Client: The target is a DUF2190 domain-containing protein from a marine sediment metagenome: MTVATVIEAPTIFERRVIANATAVPIGTIMKLTDANTVVVSAADSDPFGGIAWVEHTASEGVTEMTVAMNGRWAITTTAAAIPPGNACSIGGADVVALATEADTIVGSVVGKVLNTIGGGGGVAIVEVGQLV

The starting nanobody is: QVQLVESGGGLVQPGGSLRLSCAASGFTLIDYVNYWVRQAPGKGPEWLSHMIGEGGDTKYTDSVKGRFTISRDNAKNTLYLQMNSLKPDDTAVYYCVALEPYESLESYWGQGTQVTVSS

A model of the two together, with the target as the first chain:
Amino acid sequence: MTVATVIEAPTIFERRVIANATAVPIGTIMKLTDANTVVVSAADSDPFGGIAWVEHTASEGVTEMTVAMNGRWAITTTAAAIPPGNACSIGGADVVALATEADTIVGSVVGKVLNTIGGGGGVAIVEVGQLV
Amino acid sequence: QVQLVESGGGLVQPGGSLRLSCAASGFTLIDYVNYWVRQAPGKGPEWLSHMIGEGGDTKYTDSVKGRFTISRDNAKNTLYLQMNSLKPDDTAVYYCVALEPYESLESYWGQGTQVTVSS
């Protein structure tokens, strides 16, 4: 299962530490837990840590992984509407939602939504890393 | 003229199967995000599944995962939704949608096809 699909390839990447607890497919939205560590995002308003660029399989020990920090991605949304041009934030496991001002403060913003998302969910086309 | 036409809906008993088709004209499905949405009576639309690119990148909402399969025949420019193990809760109008993700960001919608699951 993947949550995000690349539309236009990223050009900005980071190397992060990830404790091996679960498989992490390419396109998984990551949560930043400290300056250099990511885990799989699970909750609304989690701080954005990038999008998994390589598959990580479950294993013992600490590993590093590459996360994408930009690019254009197709990402599923929560059921709430997102007007085009608005910022989106982590809205839970594997989804984005309309960003709030509080999301900006906690670093939860993922990027700018380019298309119109109505109620009932959809596929947002997101310019990742365009926070405002 | 851009057009999406769904077909294959109908009445089916619980546990049954249907295959929906969505024929596209005026553009090429492979260049778009292709997806299925359903809308049950009195409810808002619900995204179900999408496919991007050459067809290997597919996603499903949890309520249909394992029961529904999205596929595309590029030669016929037609998107499919294979629906197995149907439940009364799957009763809805099913829409095919194509989203241009690079420049226009426009979405094109079909007129929908009714699926009814009841005894």
């Amino acid at each position: 299962m993947t949550v995000a699909t690349v539309i236009e390839a990223p050009t900005i990447f980071e190397r992060r530490v990830i404790a091996n607890a679960t498989a992490v497919p390419i396109g998984t939205i990551m949560k930043l837990t400290d300056a250099n560590t990511v885990v799989v995002s699970a909750a609304d308003s989690d701080p954005f840590g990038g999008i998994a660029w390589v598959e990580h399989t479950a294993s013992e020990g600490v590993t590093e992984m590459t996360v994408a920090m930009n690019g254009r991605w197709a990402i599923t949304t929560t059921a709430a509407a997102i007007p085009p041009g608005n910022a989106c934030s982590i809205g839970g496991a594997d989804v984005v939602a309309l960003a709030t001002e509080a999301d900006t403060i906690v670093g939860s913003v993922v990027g700018k939504v380019l298309n119109t998302i109505g109620g009932g969910g959809g596929v947002a086309i997101v310019e990742v890393g365009q926070l405002v | 003229q851009v057009q999406l036409v769904e077909s294959g809906g109908g009445l089916v008993q619980p546990g049954g199967s249907l295959r929906l088709s969505c024929a596209a004209s005026g553009f090429t499905l492979i260049d778009y995000v292709n997806y299925w949405v359903r809308q049950a009576p009195g409810k808002g639309p619900e995204w179900l599944s999408h496919m991007i690119g050459e067809g290997g990148d597919t996603k499903y909402t949890d309520s249909v995962k394992g029961r529904f399969t999205i596929s595309r025949d590029n030669a016929k420019n037609t998107l499919y939704l294979q629906m197995n193990s149907l439940k009364p809760d799957d009763t809805a109008v099913y829409y095919c949608v194509a989203l241009e993700p690079y420049e226009s960001l426009e979405s094109y919608w079909g007129q929908g096809t009714q699926v009814t699951v009841s005894s």

Consultant: Every structure and binding effect discussed here is a computed prediction rather than a measurement.

Client: Numbering sequentially along each chain, what does I52L/P101I in the nanobody do to binding?

Consultant: It weakens predicted binding. I52 sits in the CDR2 loop and P101 in CDR3. Neither the start nor this mutant is placed reliably on the target, so contacts cannot explain the drop. The start remains the running best.

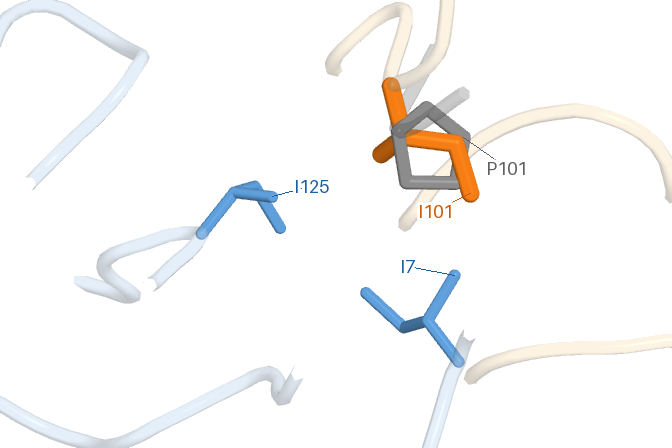
P101I near target I7 and I125, with the old side chain gray, the new one orange and target residues blue. These views use one predicted model apiece and draw its polar contacts as dashes; the description keeps to bonds found in a majority of the models.

Client: What's the binding verdict on H50L/P101T?

Consultant: Unfavorable: weaker binding is predicted. Leucine replaces a polar ring in CDR2, and threonine removes proline's backbone constraint in CDR3. A looser loop might be costly, but there is no dependable binding geometry to support that reading.

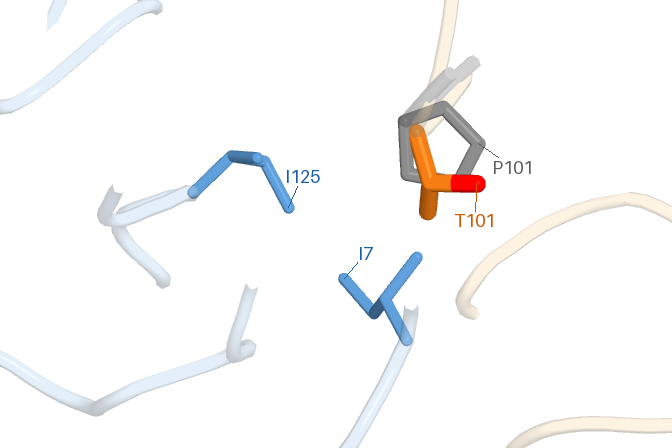
P101T beside target I7 and I125.

Client: Could I52N/L99A cost the binder some of its grip on the target?

Consultant: Yes, the predicted grip loosens. Position 52 turns polar and CDR3's L99 shrinks to alanine, so both lose hydrophobic surface. With the binder's placement still uncertain, no particular contact can be blamed.

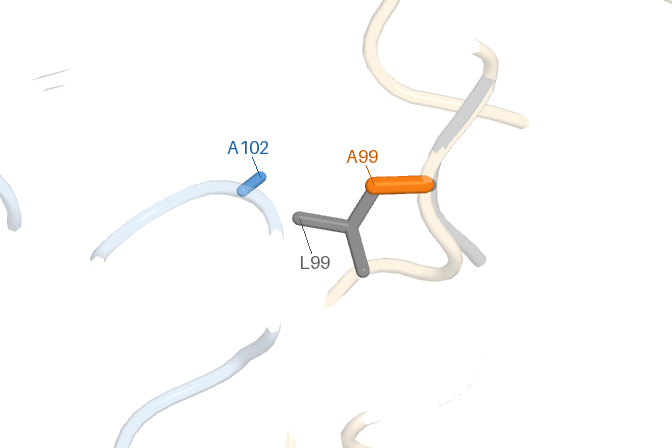
L99A near target A102, with the old binder superimposed on the new pose.

Client: Can you tell me whether H50L/Y102V damages the interface?

Consultant: Yes, binding is expected to suffer. Along with the leucine at 50, a small branched side chain replaces an aromatic ring in CDR3. Again, no reliable complex emerges to show why this hurts.

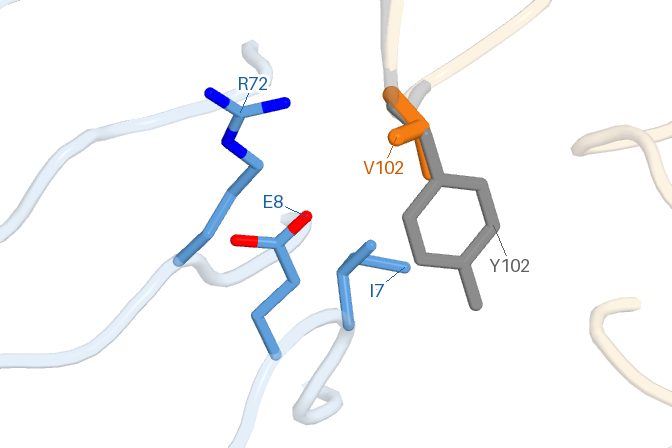
Y102V with target I7, E8 and R72.

Client: I'm thinking about D57H/Y102H. Worth it?

Consultant: Probably, yes. A gain in binding is predicted, and the binder now takes a well-defined position. In CDR3, H102 rests against target I7, hydrogen-bonds to target E8 and makes a backbone hydrogen bond with target R72. In CDR2, H57 only grazes target T5.

Histidine offers both a ring for packing and a donor for a carboxylate, which suggests that 102 matters more, though the mutations arrive together. Both carry forward into the running best.

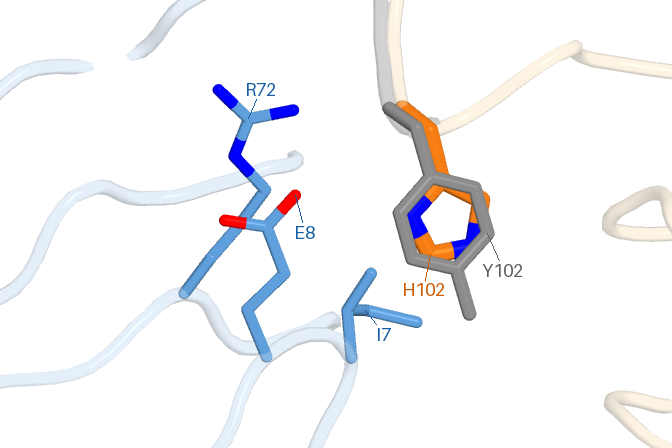
Y102H with target I7, E8 and R72.

Client: What does I52F/H102P do to binding?

Consultant: It greatly weakens predicted binding, and the defined placement is lost. Binder I52 lies against target T5 in the running best, where phenylalanine may be too bulky. Proline at 102 cannot donate histidine's hydrogen bond to target E8 and could distort the backbone near target R72.

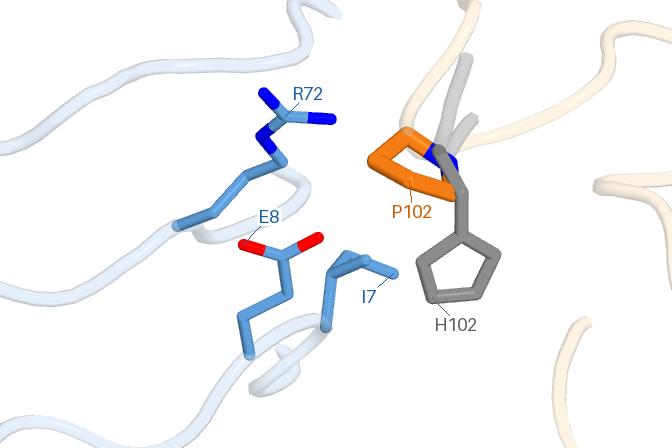
H102P overlaid on the earlier pose, with target I7, E8 and R72.

Client: What's the verdict on I52L/L105P?

Consultant: Strongly unfavorable: predicted binding is much weaker, with no trustworthy pose. In the running best, CDR3's L105 nestles against target L114, N115 and I125. Proline plausibly shortens that reach and bends the loop, while leucine at 52 changes the shape presented to target T5.

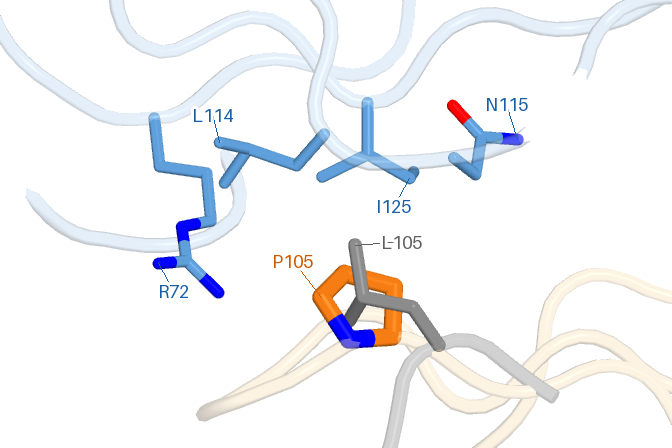
L105P with target R72, L114, N115 and I125.

Client: Could I52E/K59R cost the binder some grip?

Consultant: Yes, the modelled grip loosens sharply, and the binder's position becomes uncertain. Before the change, these CDR2 residues meet the target's N-terminal stretch, I52 at target T5 and K59 at target T2. Glutamate may bury a charge where a hydrophobic side chain fits, and arginine, though still positive, has a broader tip than lysine.

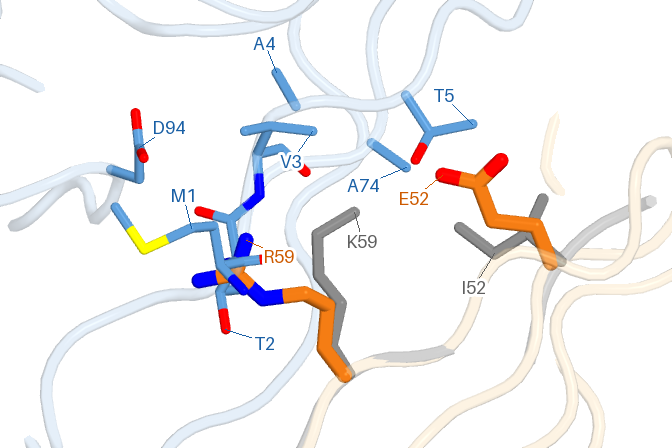
I52E/K59R overlaid on the earlier pose, with target M1 through T5, A74 and D94.

Client: Would V33Y/I52T damage the interface?

Consultant: Yes, binding is predicted to suffer badly, leaving no reliable complex. In the running best, V33 in CDR1 contacts target V123, and tyrosine may crowd that spot. Threonine keeps the branching of binder I52 but offers target T5 less hydrophobic surface.

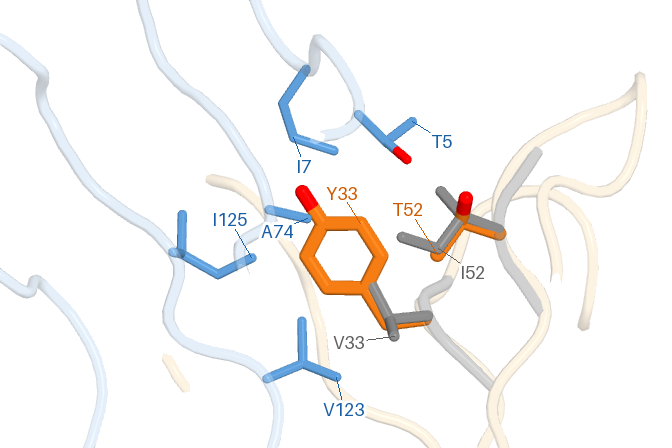
V33Y/I52T overlaid on the earlier pose, with target T5, I7, A74, V123 and I125.

Client: Is H50N/L99I worth making?

Consultant: Probably not; binding is predicted to fall steeply. The running best sets H50 against target V123 and L99 against target N115 and I125, whereas the mutant has no settled placement. Asparagine may be a poor partner for valine, and isoleucine branches closer to the backbone than leucine, perhaps spoiling the fit.

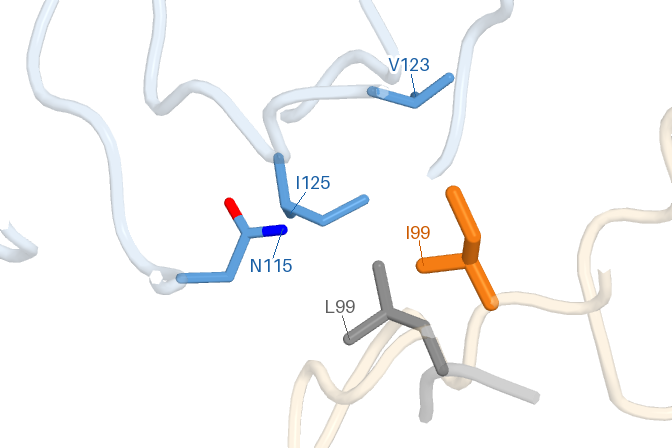
L99I with target N115, V123 and I125.

Client: What does V33I/L105I do to binding?

Consultant: Nothing notable; predicted binding holds steady. I105 keeps leucine's contacts with target L114, N115 and I125. I33 trades valine's packing against target V123 for glancing contacts with target I7, A74, V123 and I125, and the binder's framework residue W47 loses its contact with target T76. These conservative swaps seem tolerated together, but neither carries forward.

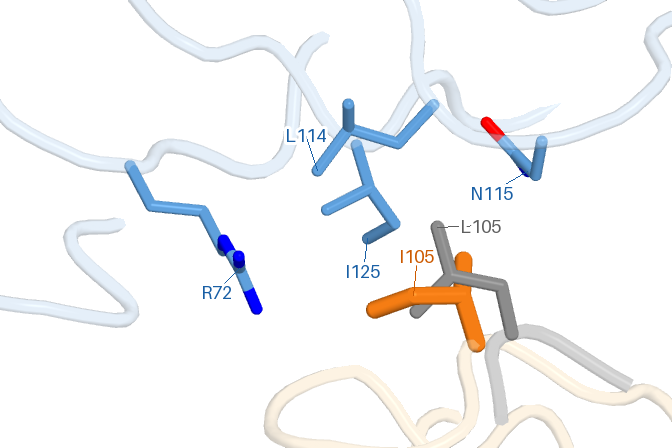
L105I with target R72, L114, N115 and I125.

Client: What's the binding verdict on H50T/S107E?

Consultant: Very favorable: much stronger binding is predicted. T50 sits against target V123, as histidine does, while CDR3 position 107 has no lasting target contact before or after. Elsewhere, binder K59 gains contact with target V123 and binder P101 loses contact with target I125.

Compact threonine may let CDR2 settle more closely around that valine, although an indirect effect of E107's charge cannot be excluded. Both mutations join the running best.

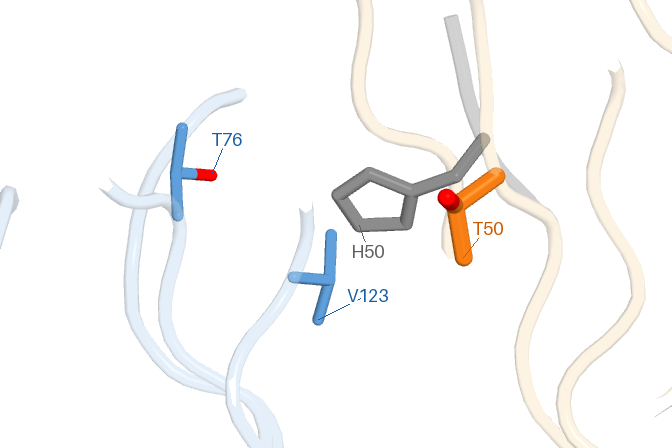
H50T with target T76 and V123.

Client: Could P101Q/L105I loosen the binder's grip?

Consultant: Yes, it is predicted to loosen greatly, with no clear pose remaining. In the running best, P101 leans on target I7 and makes a backbone hydrogen bond with target R72, while L105 covers target L114 and I125. Since L105I is tolerated alongside V33I, I suspect the loss of proline's rigidity, though the background differs here.

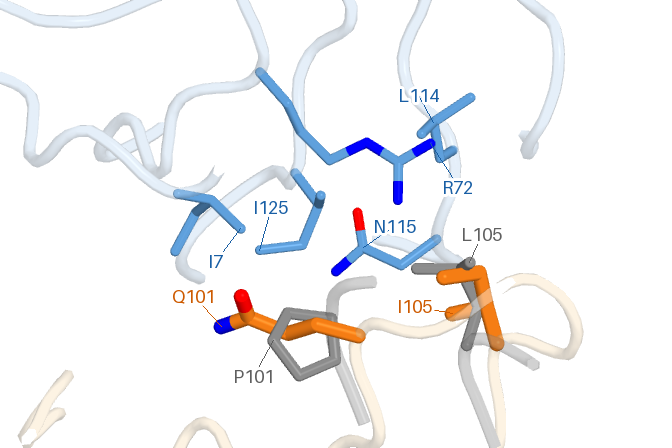
P101Q/L105I overlaid on the earlier pose, with target I7, R72, L114, N115 and I125.

Client: Can you tell me whether T58I/L99V harms the interface?

Consultant: Yes, a large loss of binding is expected, and the placement becomes unreliable. Beforehand, CDR2's T58 merely brushes target M1, while L99 lies against target N115 and I125. Valine may be too short to reach them, although isoleucine at 58 could also disturb CDR2.

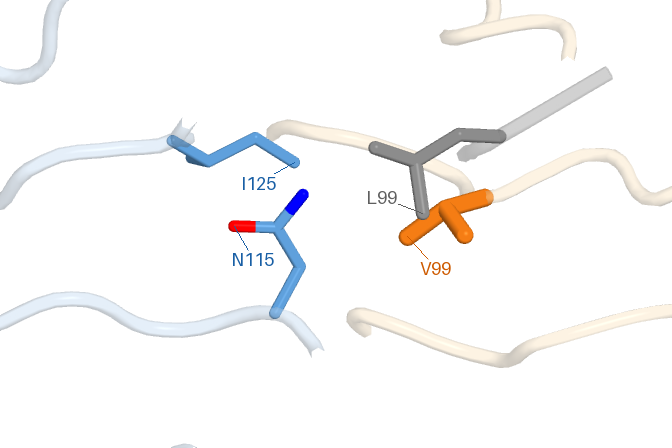
L99V with target N115 and I125.

Client: I'm considering I52Y/L99H. Worth it?

Consultant: Probably not; predicted binding drops a long way, and the complex is no longer well defined. Both mutations put polar rings in place of aliphatic side chains. Tyrosine may overfill the space by target T5, and histidine may match target I125 less well than leucine does.

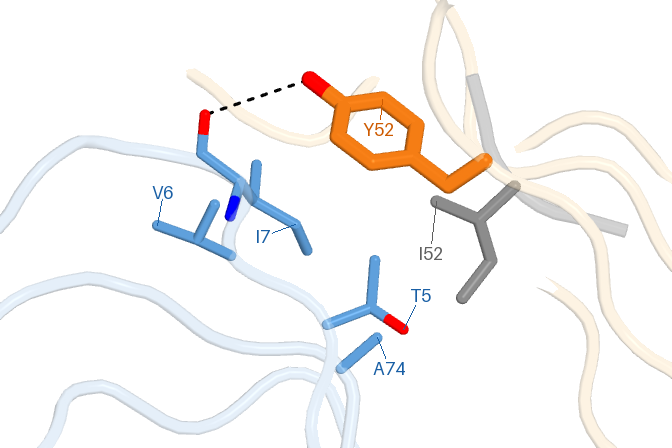
I52Y with target T5, V6, I7 and A74.

Client: What does H57D/L105M do to binding?

Consultant: It strengthens predicted binding. Restoring the starting aspartate at 57 keeps histidine's packing against target T5 and adds a hydrogen bond to it, a natural pairing of carboxylate and hydroxyl. M105 covers target L114 and I125 as leucine does, perhaps adapting better through its flexibility. Either could supply the gain, and both enter the running best.

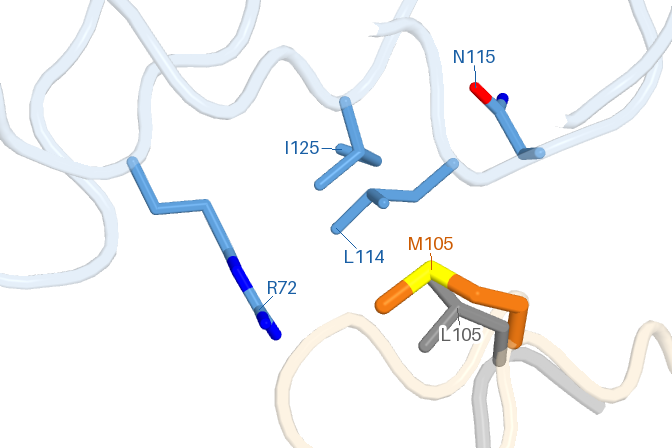
L105M with target R72, L114, N115 and I125.

Client: What's the verdict on K59N/H102Y?

Consultant: Strongly unfavorable: far weaker binding is predicted, though the pose stays well defined. K59 lies against target T2 and V123 and hydrogen-bonds to target T5 and the backbone of target V3. The shorter N59 exchanges all that for a hydrogen bond to target T76.

Y102 retains the packing with target I7 and the backbone bond with target R72, but rests against target E8 without histidine's hydrogen bond. Both sites lose polar interactions, so both may contribute.

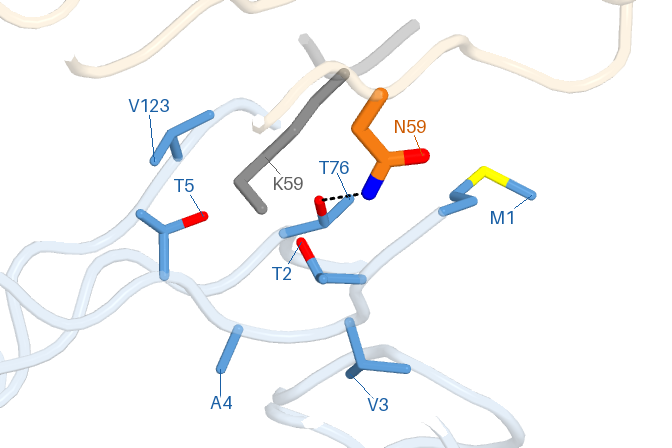
K59N with target M1 through T5, T76 and V123.

Client: Could P101Q/H102Y cost the binder some grip?

Consultant: Yes, much of the predicted grip goes, along with any dependable placement. In the running best, P101 contacts target I7 and I125, H102 hydrogen-bonds to target E8, and both make backbone hydrogen bonds with target R72. Glutamine may relax this stretch while tyrosine misplaces the donor, but neither effect is isolated.

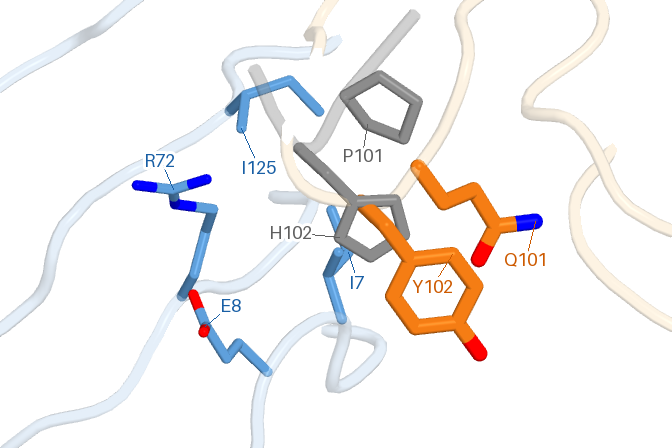
P101Q/H102Y with target I7, E8, R72 and I125.

Client: Which design is best overall?

Consultant: The one carrying H50T/Y102H/L105M/S107E, with position 57 back at aspartate. It has a confidently modelled interface and is predicted to bind far better than the start.

Its sequence is: QVQLVESGGGLVQPGGSLRLSCAASGFTLIDYVNYWVRQAPGKGPEWLSTMIGEGGDTKYTDSVKGRFTISRDNAKNTLYLQMNSLKPDDTAVYYCVALEPHESMEEYWGQGTQVTVSS

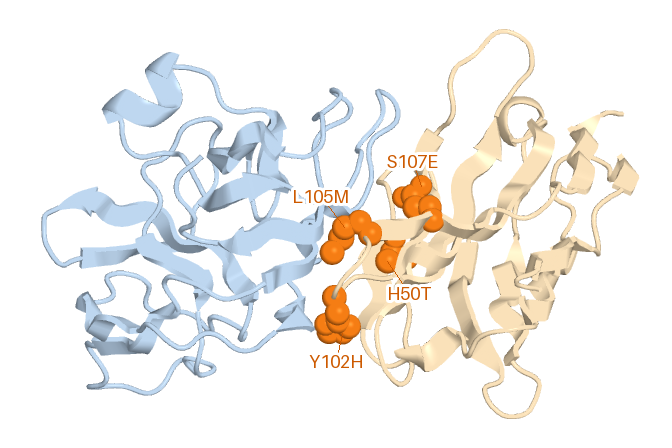
The whole final complex, with the target pale blue, the binder pale orange and side chains that differ from the start as orange spheres.

Client: So what does this target want from a binder?

Consultant: The predictions favor moderately sized side chains covering its hydrophobic strand residues, with hydrogen bonds alongside. Because the mutations come in pairs, individual preferences remain inferences.

In CDR3, they favor leucine at 99 against target N115 and I125, proline at 101 against target I7 and I125, and histidine at 102 bonding to target E8, with the backbone bonds to target R72 intact. Position 105 suits a hydrophobic chain, such as methionine, over target L114 and I125.

In CDR2, they favor compact threonine at 50 against target V123, with isoleucine at 52 and a hydrogen-bonding aspartate at 57 against target T5. A long lysine at 59 reaches the target's N-terminal stretch. Framework W47, never varied, lies across target T76 and G121 through V123, and bonds backbone to backbone with target G120.

The predictions argue against aromatic or polar replacements at binder position 52, where even leucine appears only in poorer mutants. They also disfavor tyrosine at 33, reshaping L99, replacing K59, P101 or H102, and putting proline at 105.